# Side-chain swaps in a minibinder for an AsnC family transcriptional regulator

The target is an AsnC family transcriptional regulator: MTYQLDDIDKKILQLLQANARISNLELAQAVNLSPTPCARRVKQLEQAGVITGYTTQINAQALGYALTVYIAISMDRHTAERFANFEKQVLAFPEVVQCSIVTGRSEDYLLKAVVRDMAHYEDFLLHRLNRIDGVSQVHTSFELRAVLNRCATAP

The starting binder is: SREAEALGLYDRLLRFSFNIRPVRDDPALRRQAFSLIRQALGMGLRMVEDYGYELLPREVEVERSPGAPLPDSVIITFDVRHRAPQ

Predicted structure:
Amino acid sequence: MTYQLDDIDKKILQLLQANARISNLELAQAVNLSPTPCARRVKQLEQAGVITGYTTQINAQALGYALTVYIAISMDRHTAERFANFEKQVLAFPEVVQCSIVTGRSEDYLLKAVVRDMAHYEDFLLHRLNRIDGVSQVHTSFELRAVLNRCATAP
Amino acid sequence: SREAEALGLYDRLLRFSFNIRPVRDDPALRRQAFSLIRQALGMGLRMVEDYGYELLPREVEVERSPGAPLPDSVIITFDVRHRAPQ
Repeated sequence: MTYQLDDIDKKILQLLQANARISNLELAQAVNLSPTPCARRVKQLEQAGVITGYTTQINAQALGYALTVYIAISMDRHTAERFANFEKQVLAFPEVVQCSIVTGRSEDYLLKAVVRDMAHYEDFLLHRLNRIDGVSQVHTSFELRAVLNRCATAP
Repeated sequence: SREAEALGLYDRLLRFSFNIRPVRDDPALRRQAFSLIRQALGMGLRMVEDYGYELLPREVEVERSPGAPLPDSVIITFDVRHRAPQ
């Protein structure tokens, strides 16, 4: 099944991406629909999986999380068992906000973690992350400044 | 070793590395990077003193442009051995 986006759908997505708290009335006006058909289109986009969810952007420093790290992980063996166990444990770490399997130079996973400071990262790294069976290399890069953070580009 | 494995212990070899760059033309970013370098080096000392790792011989890699007062990048690598329960 292929869901096809028309120009109205694309405009709806652009407006919601810029402000997910836009009212249905304001959204409908912006796309030249009455409120009922506008709401129906948004529901269809959600049901089709084009809109996967809504979230709130929070300033991590305001919560005391002043350090963002990117972590490249190399596994000792490239087996389904090793990868499944790593992913299961990583999903339980609240510090980890992104985890991707990558085709890197030598790394298998690229993680993004948000922690309070270096002491927090040290404890996370040495007591939890590196204790996962199969972890053999951990390469840490510190984020000095976030320049751009965008979920998707508009169609 | 086989004997340690039979007792539920084995030697793990791990590599931790930190890459800290760039530092040149922004005083705030330069200060932050230097602070992170010091903290990463401190972690290496604590790995031995507080976490029971055996530090294997390794060097810090530094790239420096000719005439620059600070390095272009610092790569800190710790190769460690740790005997871990299974």

All structures and changes in binding here are predictions, not measurements.

## The second helix and the pairing strand

Binder A40, in the second helix, grazes target M118. After A40→M, does the binder hold the target more or less avidly?

Apparently neither: predicted binding looks unchanged, and the starting design remains the incumbent. The pose shifts, but methionine still only grazes M118, so its extra length seems to add little.

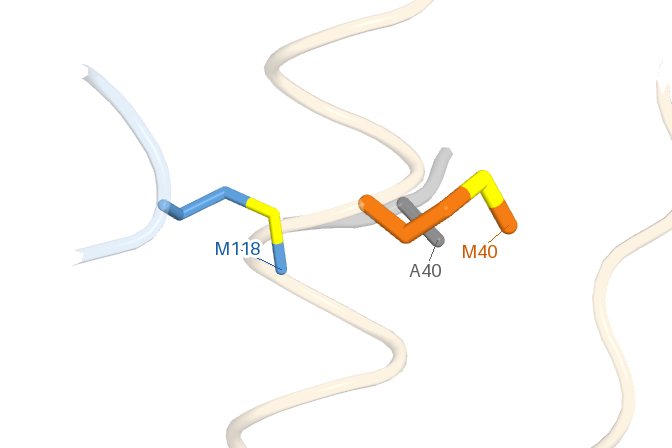
A40→M beside target M118, with the old side chain gray, the new one orange and the target blue. These views use one predicted model apiece and draw its polar contacts as dashes; the text goes by what most predictions agree on, which may be fewer bonds.

On the binder's first strand, F16 rests against target L125, L126, N130 and V138, and F18 against target T140 and F142. Do F16→I and F18→K strengthen, weaken or preserve binding?

They weaken it greatly, by this prediction, and no reliable pose emerges. Shrinking one ring and replacing the other with a charge probably spoils a hydrophobic patch, though their shares cannot be separated.

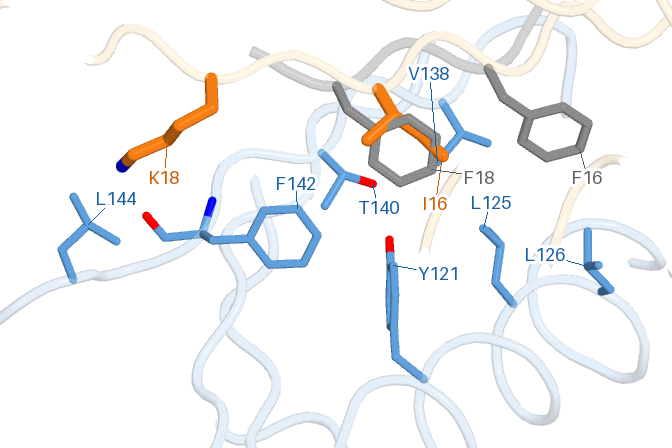
F16→I and F18→K laid onto the earlier pose, near target L125, L126, V138, T140 and F142.

Binder L14 brushes target N130, V135 and S136 from the strand, while Q39 meets target M118 from the helix. Do L14→A and Q39→M improve binding?

No, predicted binding worsens, and the pose is uncertain. Leucine's bulk may support the strand, or glutamine may suit its site better than a nonpolar residue does.

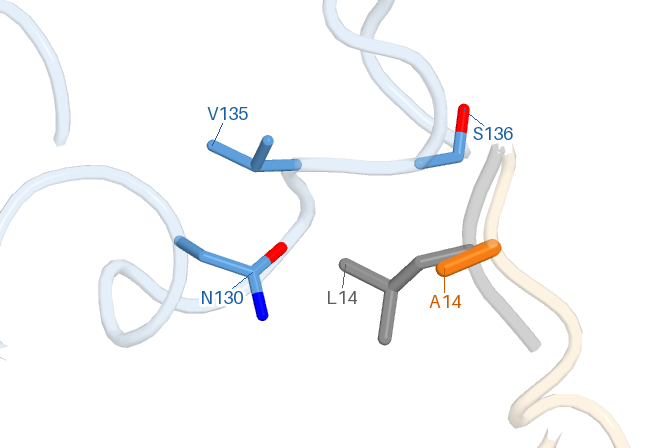
L14→A near target N130, V135 and S136.

Binder R15 forms backbone hydrogen bonds with target S136 and V138. Its loop residue Y53 touches target L126 and hydrogen-bonds to N130. Do R15→Q and Y53→H help or hurt?

Neither, in the model. In a shifted pose, Q15 pairs with target V138 and T140 and touches H139, while H53 only skims target R131. Strand pairing uses backbone atoms, which may explain why it survives a new side chain.

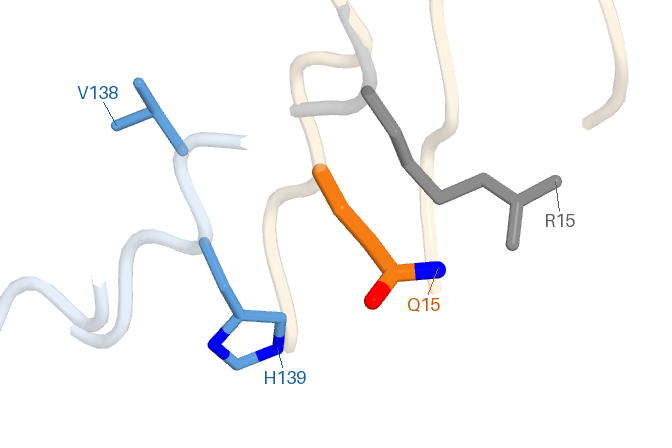
R15→Q near target V138 and H139, with the old binder laid onto the new pose.

## The helix face and the strands behind it

Along the binder's helix, L29 lies against target L144 and R145, and M47 against target L126. After L29→Q and M47→V, is binding more or less avid?

Predicted binding looks much the same, so the starting design is still the incumbent. The pose moves, yet Q29 retains target L144 and V47 retains target L126, which may be enough.

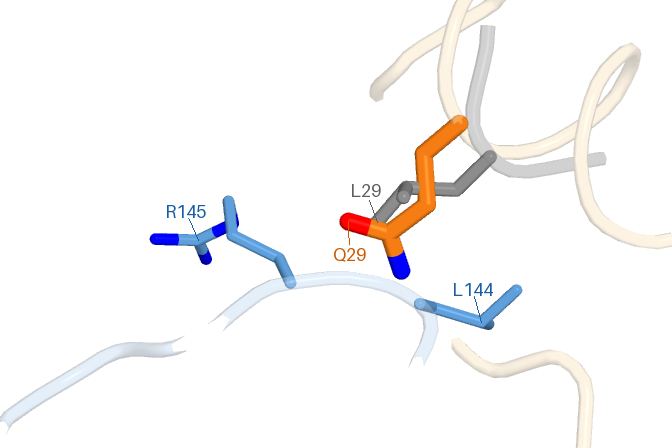
L29→Q beside target L144 and R145.

Binder M47 contacts target L126, while R58, on the second strand, has no lasting target contact. Would M47→L with R58→M strengthen, weaken or preserve binding?

Strengthen it, by this prediction, and the variant becomes the incumbent. L47 still meets target L126, and M58 finds no steady partner. Elsewhere, binder L7 and R12 gain hydrogen bonds to target R131 and I132 respectively, while binder F16 loses some packing. Leucine, less flexible than methionine, may sit better here, but neither swap is tested alone.

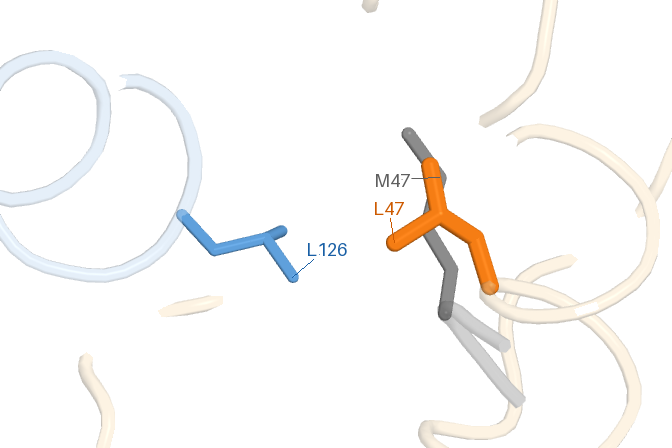
M47→L beside target L126.

Binder P57, also on the second strand, makes no steady contact with the target. Does P57→A improve binding?

Yes, predicted binding improves, and the swap is carried forward. Alanine has no steady contact either, but the pose shifts: binder Y10 hydrogen-bonds to target D133, and binder L14 settles against target N130 and S136, while some binder L7 and R12 contacts disappear. Removing proline restores a backbone NH and may let the strand relax.

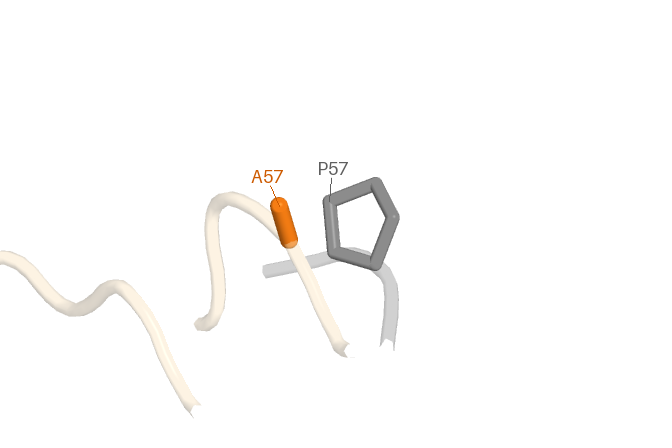
P57→A, with the old binder laid onto the new pose.

Binder A40 hardly reaches target M118, and H82, on the third strand, leans on target R131. Do A40→V and H82→F help or hurt?

They help, the model predicts, giving a new incumbent. V40 nestles against target M118 and F142, F82 keeps target R131, and binder R12 gains a salt bridge to target D133. Compact, branched valine may fill a gap that methionine did not in the earlier design, though F82 could share the credit.

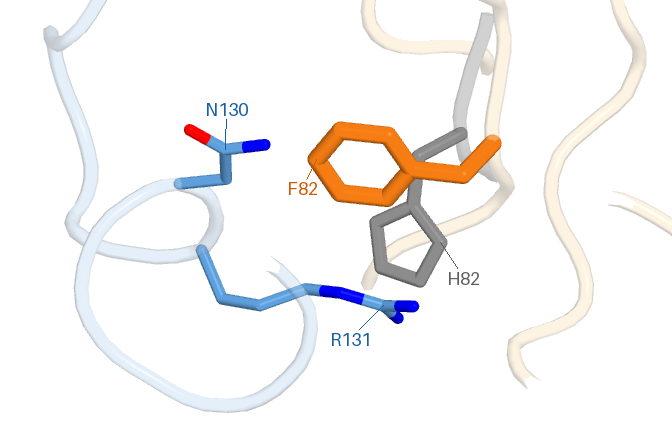
H82→F near target N130 and R131.

## The start of the pairing strand

Binder L13 lightly touches target S136. After L13→R, does the binder bind more or less avidly?

Apparently neither; computed binding holds level, and the incumbent stays. Arginine finds no lasting target partner, suggesting that this side chain contributes little.

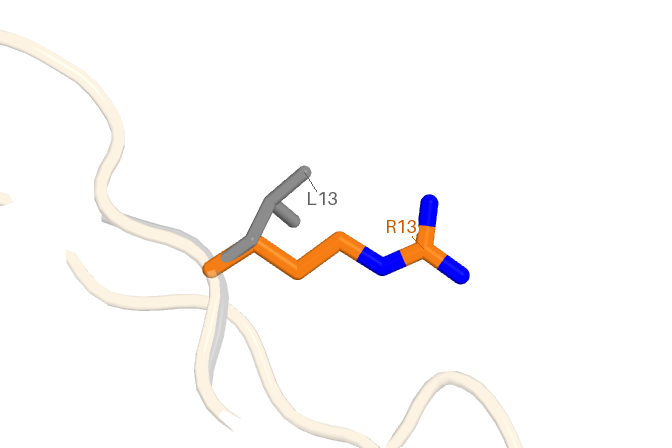
L13→R on the binder.

The incumbent's L13 still skims target S136, and its loop residue L70 has no steady target contact. Does combining L13→R with L70→D strengthen, weaken or preserve binding?

It weakens binding sharply, by this prediction, even though R13 now hydrogen-bonds to target Q137 and pairs with the backbone of V138. D70 has no stable contact with the target. Since L13→R alone is neutral, L70→D is implicated, at least in this combination. The contacts do not explain the loss; perhaps a charge replacing leucine unsettles the binder's own fold.

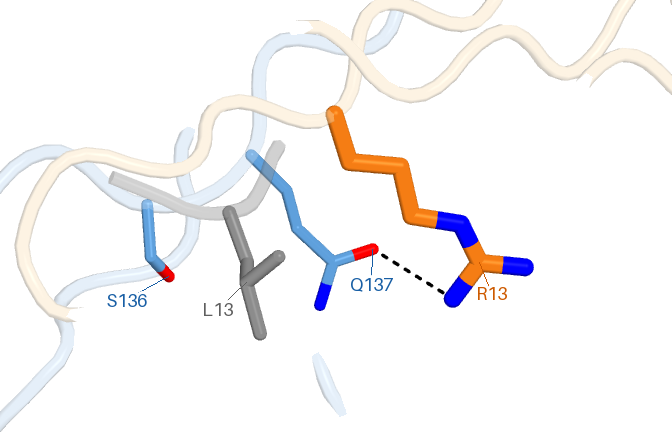
L13→R near target S136 and Q137, with the old binder laid onto the new pose.

Binder E59, on the second strand, lacks a steady target partner, and L13 has only its light touch on target S136. Does L13→R with E59→R improve binding?

No, the pair is predicted to be roughly neutral and is not kept. Neither arginine engages the target consistently, which may be why the added positive charge matters little.

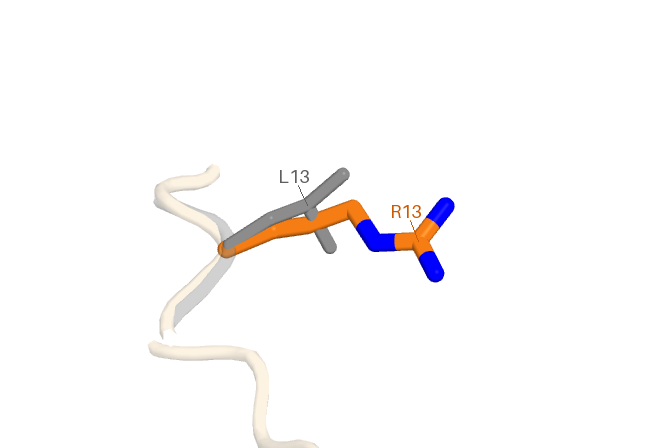
L13→R in the binder's first strand.

## Along the target's helix

Binder R46 forms a salt bridge with target E122. Binder Y51 hydrogen-bonds to target E122, lies against E122, D123, L126 and H127, and makes a backbone hydrogen bond to R131. Do R46→K and Y51→R help or hurt?

They hurt predicted binding and are dropped. K46 preserves the salt bridge, but R51 holds none of the tyrosine's contacts. Losing the broad aromatic ring is the likelier cause, and a new hydrogen bond from binder D50 to target H127 apparently cannot compensate.

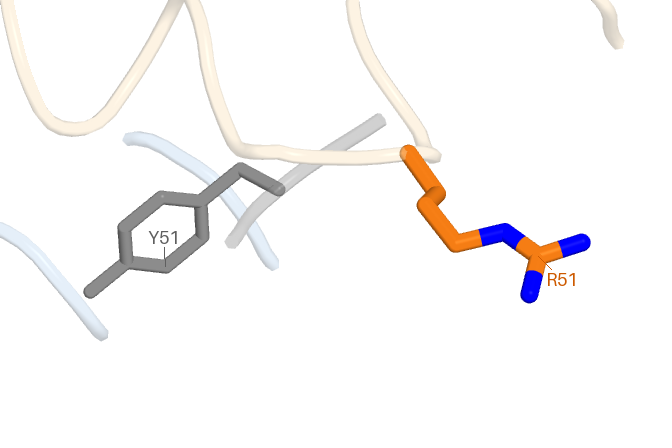
Y51→R, with the old binder laid onto the new pose.

Binder R12 hydrogen-bonds to the target backbone at N130, R131, I132 and V135 and forms a salt bridge with D133. Binder Y53 rests on target L126 and R131, hydrogen-bonding to N130 and the L126 backbone. After R12→H and Y53→F, is binding more or less avid?

Less avid, the prediction suggests, so the incumbent stands. H12 has no steady target contact, and F53 keeps only its packing against target L126. Histidine lacks arginine's reach and phenylalanine lacks tyrosine's hydroxyl, so either could contribute. The earlier neutral variant containing Y53→H hints that R12 matters more, although that pose differs.

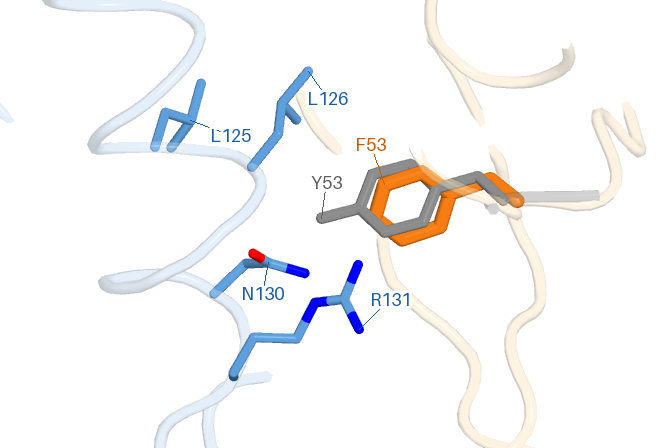
Y53→F near target L125, L126, N130 and R131.

Binder M43 spans target E122 and L126, and binder L47 also meets that leucine. Would M43→V with L47→F strengthen, weaken or preserve binding?

Weaken it, by the computed estimate, and neither is kept. Both new side chains touch target E122 but lose L126, and binder R46 loses its salt bridge. Shortening one side chain while enlarging its neighbour probably spoils the helix's fit.

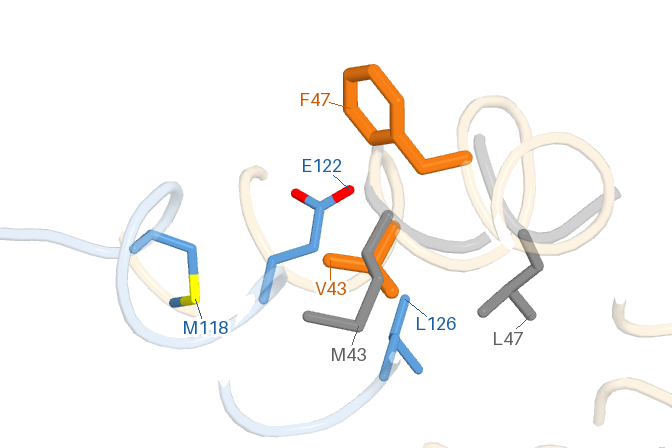
M43→V and L47→F near target M118, E122 and L126.

Binder L47 and Y53 both cover target L126, with the tyrosine also hydrogen-bonding to its backbone and to target N130. Do L47→I and Y53→W improve binding?

No, they make predicted binding much worse. I47 scarcely reaches target L126. W53 lies against target L126, N130 and R131 without the hydrogen bonds, and binder Y51 loses its hold on target D123 and R131. Since valine at 47 and histidine at 53 appear in earlier neutral variants, crowding by the larger tryptophan is plausible, but neither swap is isolated.

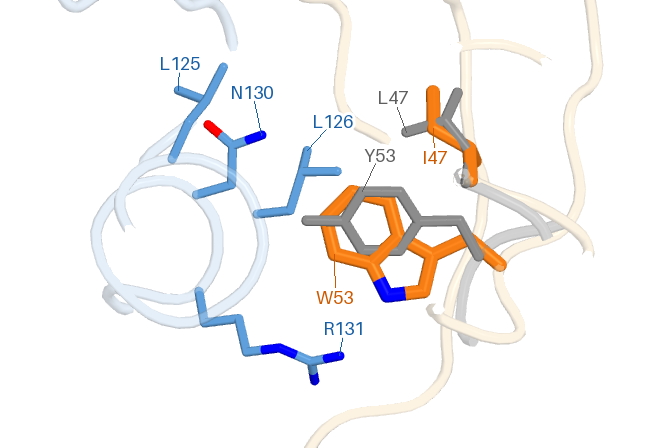
Y53→W and L47→I near target L125, L126, N130 and R131.

## The whole interface

The best design carries A40→V, M47→L, P57→A, R58→M and H82→F. It has a confidently modelled interface and is predicted to bind far better than the start.

Its sequence is: SREAEALGLYDRLLRFSFNIRPVRDDPALRRQAFSLIRQVLGMGLRLVEDYGYELLAMEVEVERSPGAPLPDSVIITFDVRFRAPQ

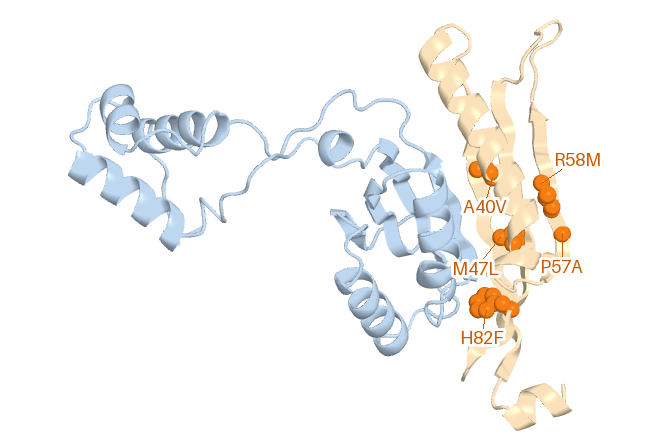
The final complex, with the target pale blue, the binder pale orange and side chains that differ from the start as orange spheres.

The predictions favor a binder strand whose positions 15, 17 and 19 pair with the backbone of target S136, V138 and T140, with aromatic F16 and F18 covering the adjacent hydrophobic surface. Long, positive R12 reaches the target's loop around D133.

On the binder's helix, they favor closely fitted nonpolar side chains: V40 against target M118 and F142, and M43 and L47 over target L126. A positive residue at 46 pairs with target E122, while tyrosines at 51 and 53 combine packing with hydrogen bonds. Away from the interface, alanine is preferred to proline at 57.

Though mostly drawn from paired swaps, the predictions argue against charge at binder positions 18, 51 and 70, shorter side chains at 12, 14, 16 and 43, and extra bulk at 47 and 53.